# Mutating a minibinder against an EthD domain-containing protein

The target is an EthD domain-containing protein from Actinomycetota.

Target sequence: MPAHVWTDTWKVKPGRVEDFVSLMEKFDGILTRLDVRPSYHTLVQELAGPGAGGGFNTFHHTFGYPSYEEYGKATDIFFADPEFEELFGVDALGPDAPCETVHGAIGQVVFMK

Starting binder: MSEKERVKAEYEKLLKGMSFDEIIKEAEKIYLKLLEEKKRRGKKVEELEDYYLDFKRMVKKLKKSLGGEDEESVDFFREVVSNGLAQIYLKAQA

This is the structural model for those sequences.
Amino acid sequence: MPAHVWTDTWKVKPGRVEDFVSLMEKFDGILTRLDVRPSYHTLVQELAGPGAGGGFNTFHHTFGYPSYEEYGKATDIFFADPEFEELFGVDALGPDAPCETVHGAIGQVVFMK
Amino acid sequence: MSEKERVKAEYEKLLKGMSFDEIIKEAEKIYLKLLEEKKRRGKKVEELEDYYLDFKRMVKKLKKSLGGEDEESVDFFREVVSNGLAQIYLKAQA
Repeated sequence: MPAHVWTDTWKVKPGRVEDFVSLMEKFDGILTRLDVRPSYHTLVQELAGPGAGGGFNTFHHTFGYPSYEEYGKATDIFFADPEFEELFGVDALGPDAPCETVHGAIGQVVFMK
Repeated sequence: MSEKERVKAEYEKLLKGMSFDEIIKEAEKIYLKLLEEKKRRGKKVEELEDYYLDFKRMVKKLKKSLGGEDEESVDFFREVVSNGLAQIYLKAQA
């Protein structure tokens, strides 16, 4: 049961949705390889919404751990991983990346029913 | 009401009473018209073509996820397709 989560929103460049999904699947694979599996890991594509926001190139990505300690240990481990740095490091997410972050934050679970 | 919301509402009206496959066919006709109009203005269209490819893939996945064509599923599919087409319309005007 997660108590602490990371959540972020990604804007995916035109034509790059499959590349982005593949990138996120590689992240999921890294979590398995490093034995730091979160309580859950989701990637959600927006389908519809009011106003100018949202759209099918916008994704919400969330993963979480049962405690802040476990969250901290997991993030310390995968931030140090060379494959993670190659895929998500400062140089990897430059102008040619398939996506850009809109927002990201650590949160706590207020409820889960 | 924003331009996106007005265009979405017009597409929802146009697509009313259609099946999943009819909606998909009509969406492609709408897209091809927008693409041709953008070409006639002398504008580059590669970004729009790429955007439509992402749209088509999203629509195909949604159709598979909804399965059958009960009224609620078709209404939702129409809303999602109309929303995406409105965004494609705005991209086409740029």

All structures and effects below are computed by a structural model: plausible, but never verified by measurement.

## D54->V

What does valine do at position 54, in the binder's third helix?

Prediction: The variant ranks far lower, and the starting design remains the current lead. D54 hydrogen-bonds to the backbone of target G15 and rests against V17 and F56. Valine cannot make that side-chain bond, which may be why the model cannot place this variant reliably.

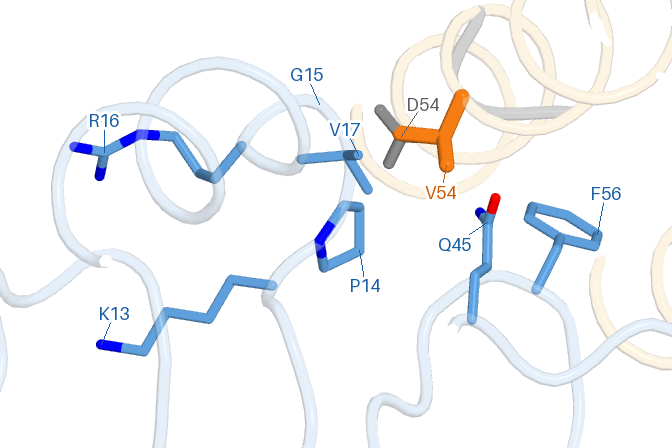
D54->V overlaid on the earlier design's pose near target G15, V17 and F56, with the old side chain gray, the new one orange and target residues blue. Each close-up shows one of several predicted models, with close polar atoms joined by dashes; the text follows the consensus of the predictions, so the two can differ.

## E5->D

How does a shorter acid fare in the first helix?

Prediction: The effect is positive, and this variant becomes the current lead. D5 keeps the hydrogen bond to the target's G51 backbone and adds contact with P50, while binder K4 settles against G51. The shorter side chain probably draws this glycine-rich loop closer.

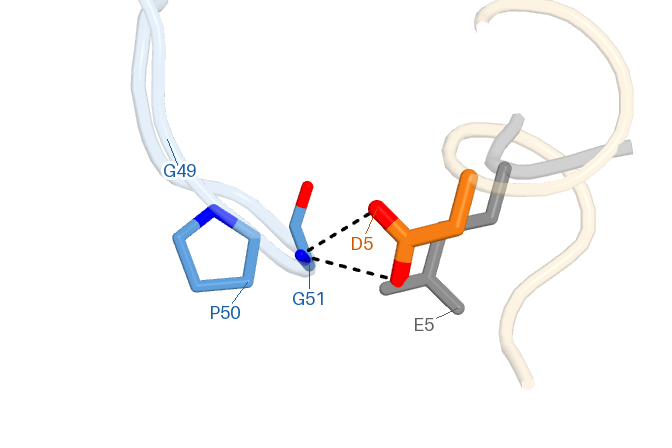
E5->D beside target G49, P50 and G51.

## K4->L/D5->R/E79->I

What follows from replacing three charged binder residues?

Prediction: Binding becomes much less likely, by the model. K4 had hydrogen-bonded to the backbone of target G49, G51 and G53, and D5 to G51; their replacements only graze the loop. I79 has little of E79's contact with target A48. Lost backbone bonds are a plausible cause, though no mutation is isolated.

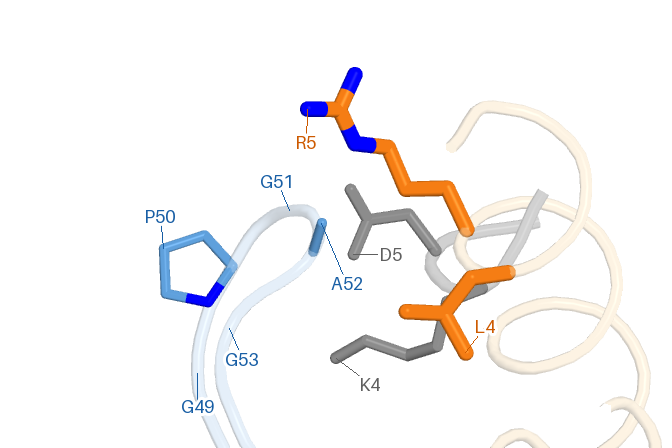
K4->L and D5->R along the target loop from G49 to G53.

## E47->Y/D54->L/N83->W

How do larger, less polar side chains fare in the third and fourth helices?

Prediction: The combination is computed to be strongly unfavorable. Binder Y47 gains a hydrogen bond to target N57, and W83 spreads over A48, G49 and P50. But W83 lacks the old bond to target G54, and neither L54 nor binder D50 now bonds to G15. Losing D54 is a likely contributor, given the valine result.

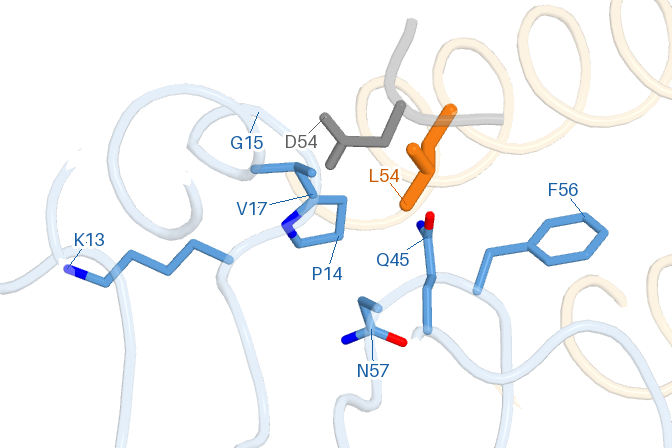
D54->L among target P14, G15, V17, F56 and N57.

## N83->D

What if this amide in the fourth helix becomes an acid?

Prediction: The ranking is essentially unchanged, so the current lead keeps N83. Both residues touch target A48, and the backbone hydrogen bond moves from target G54 to G49, apparently an even trade.

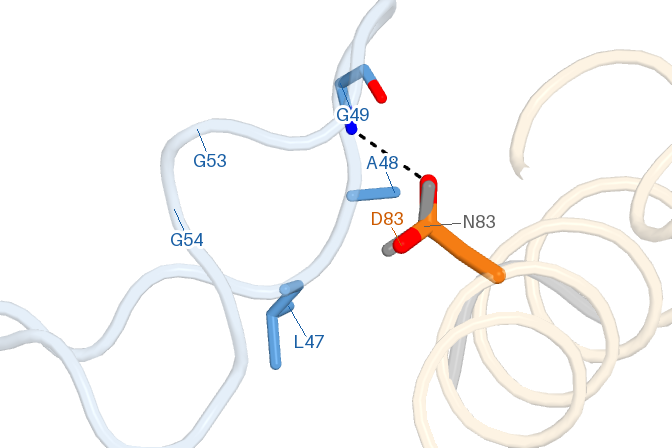
N83->D near target A48, G49 and G54.

## R57->K/Q87->A/I88->M

What happens when one base replaces another and two lightly engaged residues change?

Prediction: The variant ranks far lower. Binder K57 preserves the salt bridge to target E18, but A87 and M88 lose their predecessors' faint contacts with the target's A52–F56 stretch. Unmutated K4 also lets go of target G49 and G51. A looser hold on the loop may be responsible, but no single mutation can be blamed.

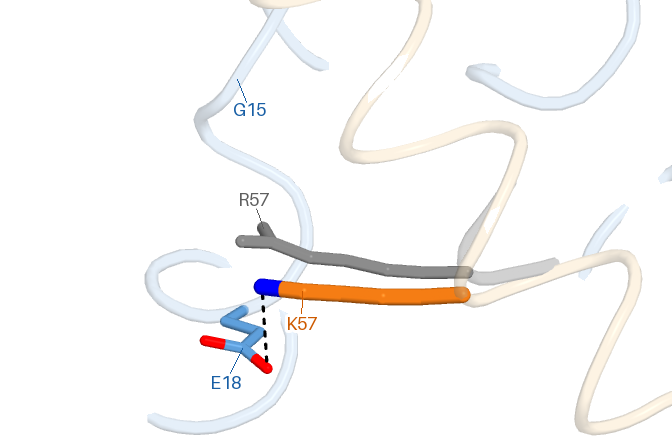
R57->K beside target G15 and E18.

## D5->F

How does an aromatic ring compare with aspartate here?

Prediction: The effect is negative. F5 finds no lasting contact where D5 met target P50 and G51, and binder K4 trades its bonds to G49 and G53 for one to G54. Exposed backbone seems to suit a short polar partner better than a ring.

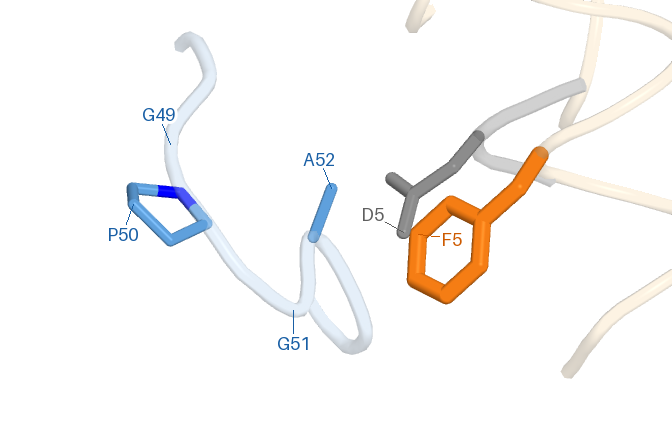
D5->F beside the target loop from G49 to A52.

## K4->S

What does a small polar residue do in place of lysine?

Prediction: This variant is less likely to bind. Serine makes none of K4's bonds to target G49, G51 and G53, and binder D5 loses P50 and G51 too. Lysine's reach and its amine, a good donor to backbone carbonyls, probably secure the loop for both residues.

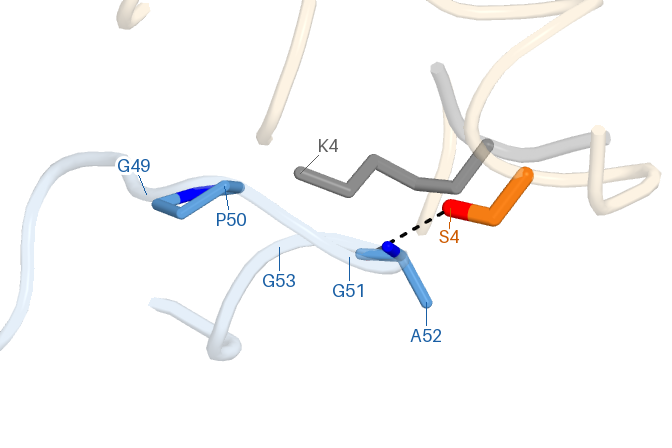
K4->S facing the target loop from G49 to G53.

## Y51->W/R57->W/Q87->R

How do two tryptophans and an arginine change the design?

Prediction: The variant ranks higher and becomes the current lead. Binder W51 adds target P14 to tyrosine's contacts with F56 and N57. W57 gives up the E18 salt bridge but covers target V17, E18, V21 and Q45. Where Q87 only brushed the loop, R87 hydrogen-bonds to the target backbone from G51 through G54. Binder D54 also gains backbone bonds to target R16 and V17, while K4 loses G53. Broader nonpolar burial and arginine's hydrogen-bond donors could both help; their shares are unknown.

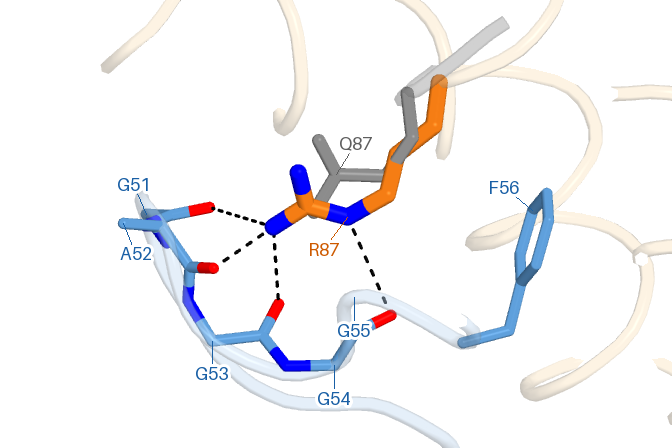
Q87->R alongside target G51 through F56.

## M58->H

What does histidine do at this position in the third helix?

Prediction: The effect is strongly negative. H58 touches the same target residues as methionine, Q45, L47 and F56, so the local contacts do not explain the drop. A rigid, polar ring may fit this largely nonpolar patch poorly, and farther away binder K4 loses target G49 and G51.

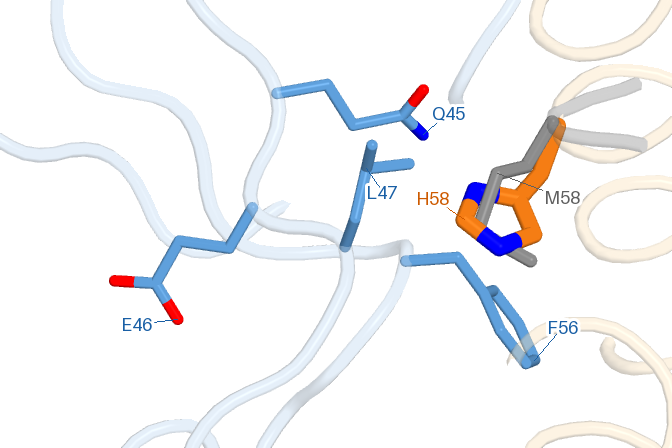
M58->H against target Q45, L47 and F56.

## F55->L

What if leucine replaces the binder ring that meets target F56?

Prediction: The mutation is computed to be about neutral and is not carried forward. L55 still touches target F56, although binder I88 no longer does. An aromatic ring appears unnecessary here.

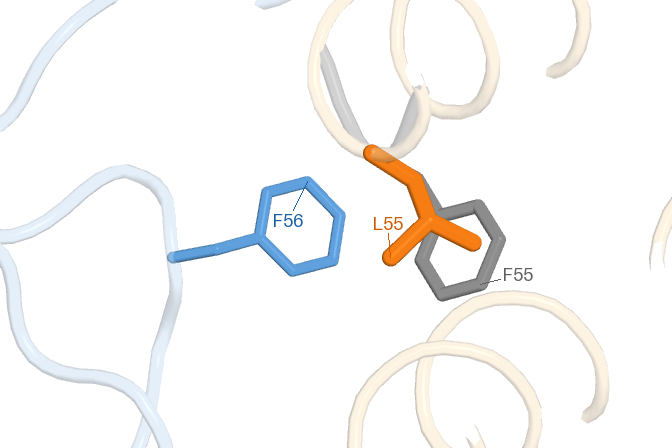
F55->L next to target F56.

## D50->H/F55->I/M58->V

What comes of a histidine and two branched side chains in the third helix?

Prediction: The variant ranks lower. Binder H50 keeps its contacts with target P14 and G15, including a bond between backbones that needs no particular side chain. I55 still meets target F56. V58 retains F56 but loses Q45 and L47, and binder K4 shifts from G49 and G51 to A52. Valine's short reach is a possible cause, untested on its own.

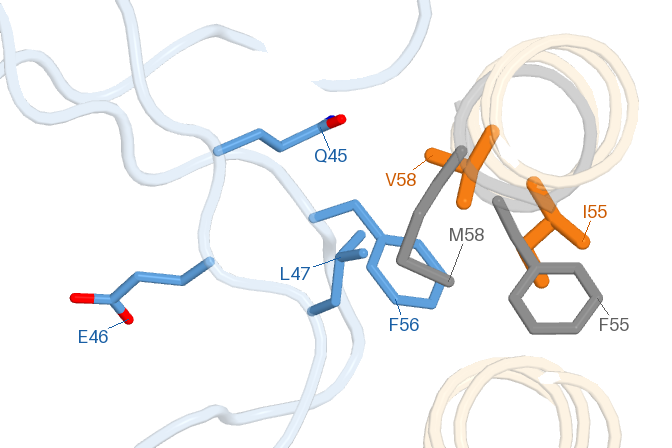
M58->V and F55->I near target Q45, L47 and F56.

## I88->L

How does isoleucine's isomer fare in the fourth helix?

Prediction: The ranking holds about level, and the current lead keeps I88. Either side chain lies against target F56, suggesting that branching matters little here.

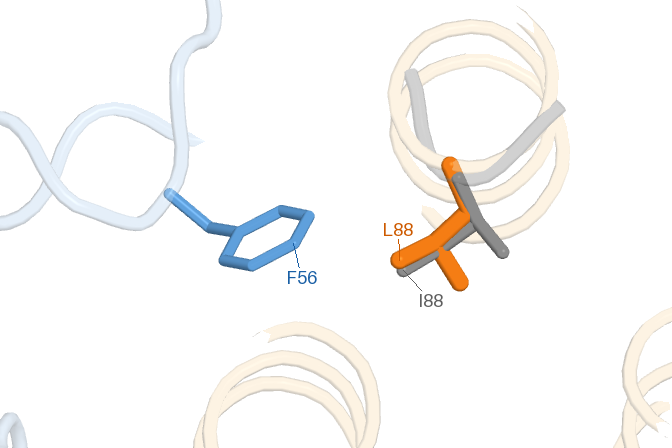
I88->L next to target F56.

## K4->Y/D5->E/G84->F

What results from two new rings and a return to glutamate?

Prediction: The set is computed to be unfavorable. Binder Y4 only skims target G53 and G54, and E5 makes no lasting contact, so the first helix loses its bonds to G49 and G51. F84 meets target F56 more fully than glycine did, but binder W51, D54 and F55 lose it, perhaps through crowding. Either loss could matter.

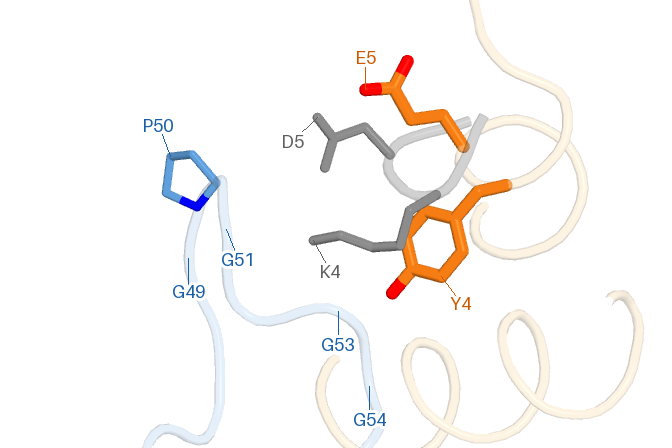
K4->Y and D5->E near target G49, P50, G51, G53 and G54.

## D54->E

What if position 54 keeps its charge but grows by one carbon?

Prediction: The variant is much less likely to bind. E54 keeps the backbone bond to target G15 but loses those to R16 and V17, reaching toward V12 and N57 instead. Together with the valine and leucine variants, this suggests that the site needs both aspartate's polarity and its short length.

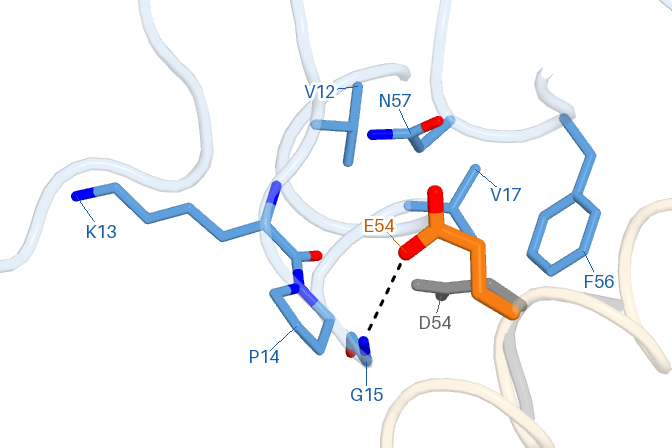
D54->E among target V12, G15, V17, F56 and N57.

## N83->D

How does this mutation fare in a binder that now carries W51, W57 and R87?

Prediction: The effect is positive, and the variant becomes the current lead. As before, D83 touches target A48 and bonds to G49 instead of G54. Binder K4 gains contact with A52, R87 trades close contact with G54 for F56, and E79 loses A48. Aspartate may help orient R87, one helical turn away, which would explain its neutrality beside Q87, but the contacts do not establish this.

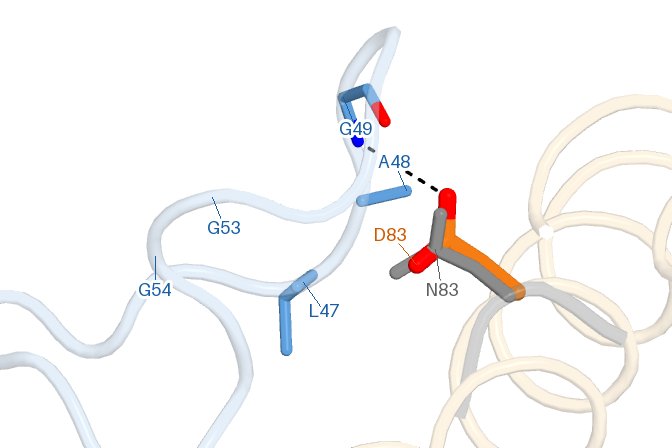
N83->D near target A48, G49 and G54.

## The best design

The best design carries E5->D/Y51->W/R57->W/N83->D/Q87->R. It ranks far higher than the start, and the model is confident in its interface.

Final binder: MSEKDRVKAEYEKLLKGMSFDEIIKEAEKIYLKLLEEKKRRGKKVEELEDWYLDFKWMVKKLKKSLGGEDEESVDFFREVVSDGLARIYLKAQA

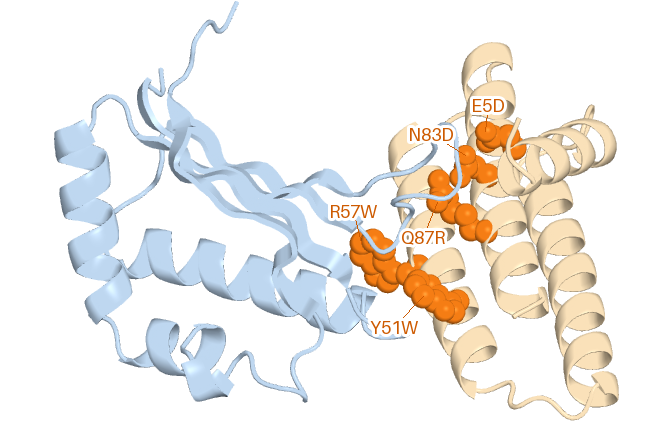
The whole final complex, with the target pale blue, the binder pale orange and side chains that differ from the start as orange spheres.

## What this target wants

The predictions favor polar partners for the target's exposed backbone. Binder D54 anchors the G15–V17 turn, and every replacement tried belongs to a variant that ranks far lower. The glycine-rich G49–G54 loop suits long basic donors at binder positions 4 and 87 and short acids at 5 and 83, the last showing a benefit only in the design with W51, W57 and R87.

Between these anchors, the model favors nonpolar cover. Flexible M58 spans target Q45, L47 and F56, with binder F76 and V80 also on L47. W51 lies over target P14 and F56, and W57 over V17 and V21, though both tryptophans were tested only together with R87. Positions 55 and 88 each tolerate leucine, and the best design does without the E18 salt bridge.

The predictions argue against changing D54, even to glutamate, shortening K4, or placing a ring at 5 or histidine at 58. They also suggest caution with any added bulk that costs hydrogen bonds to the target's backbone.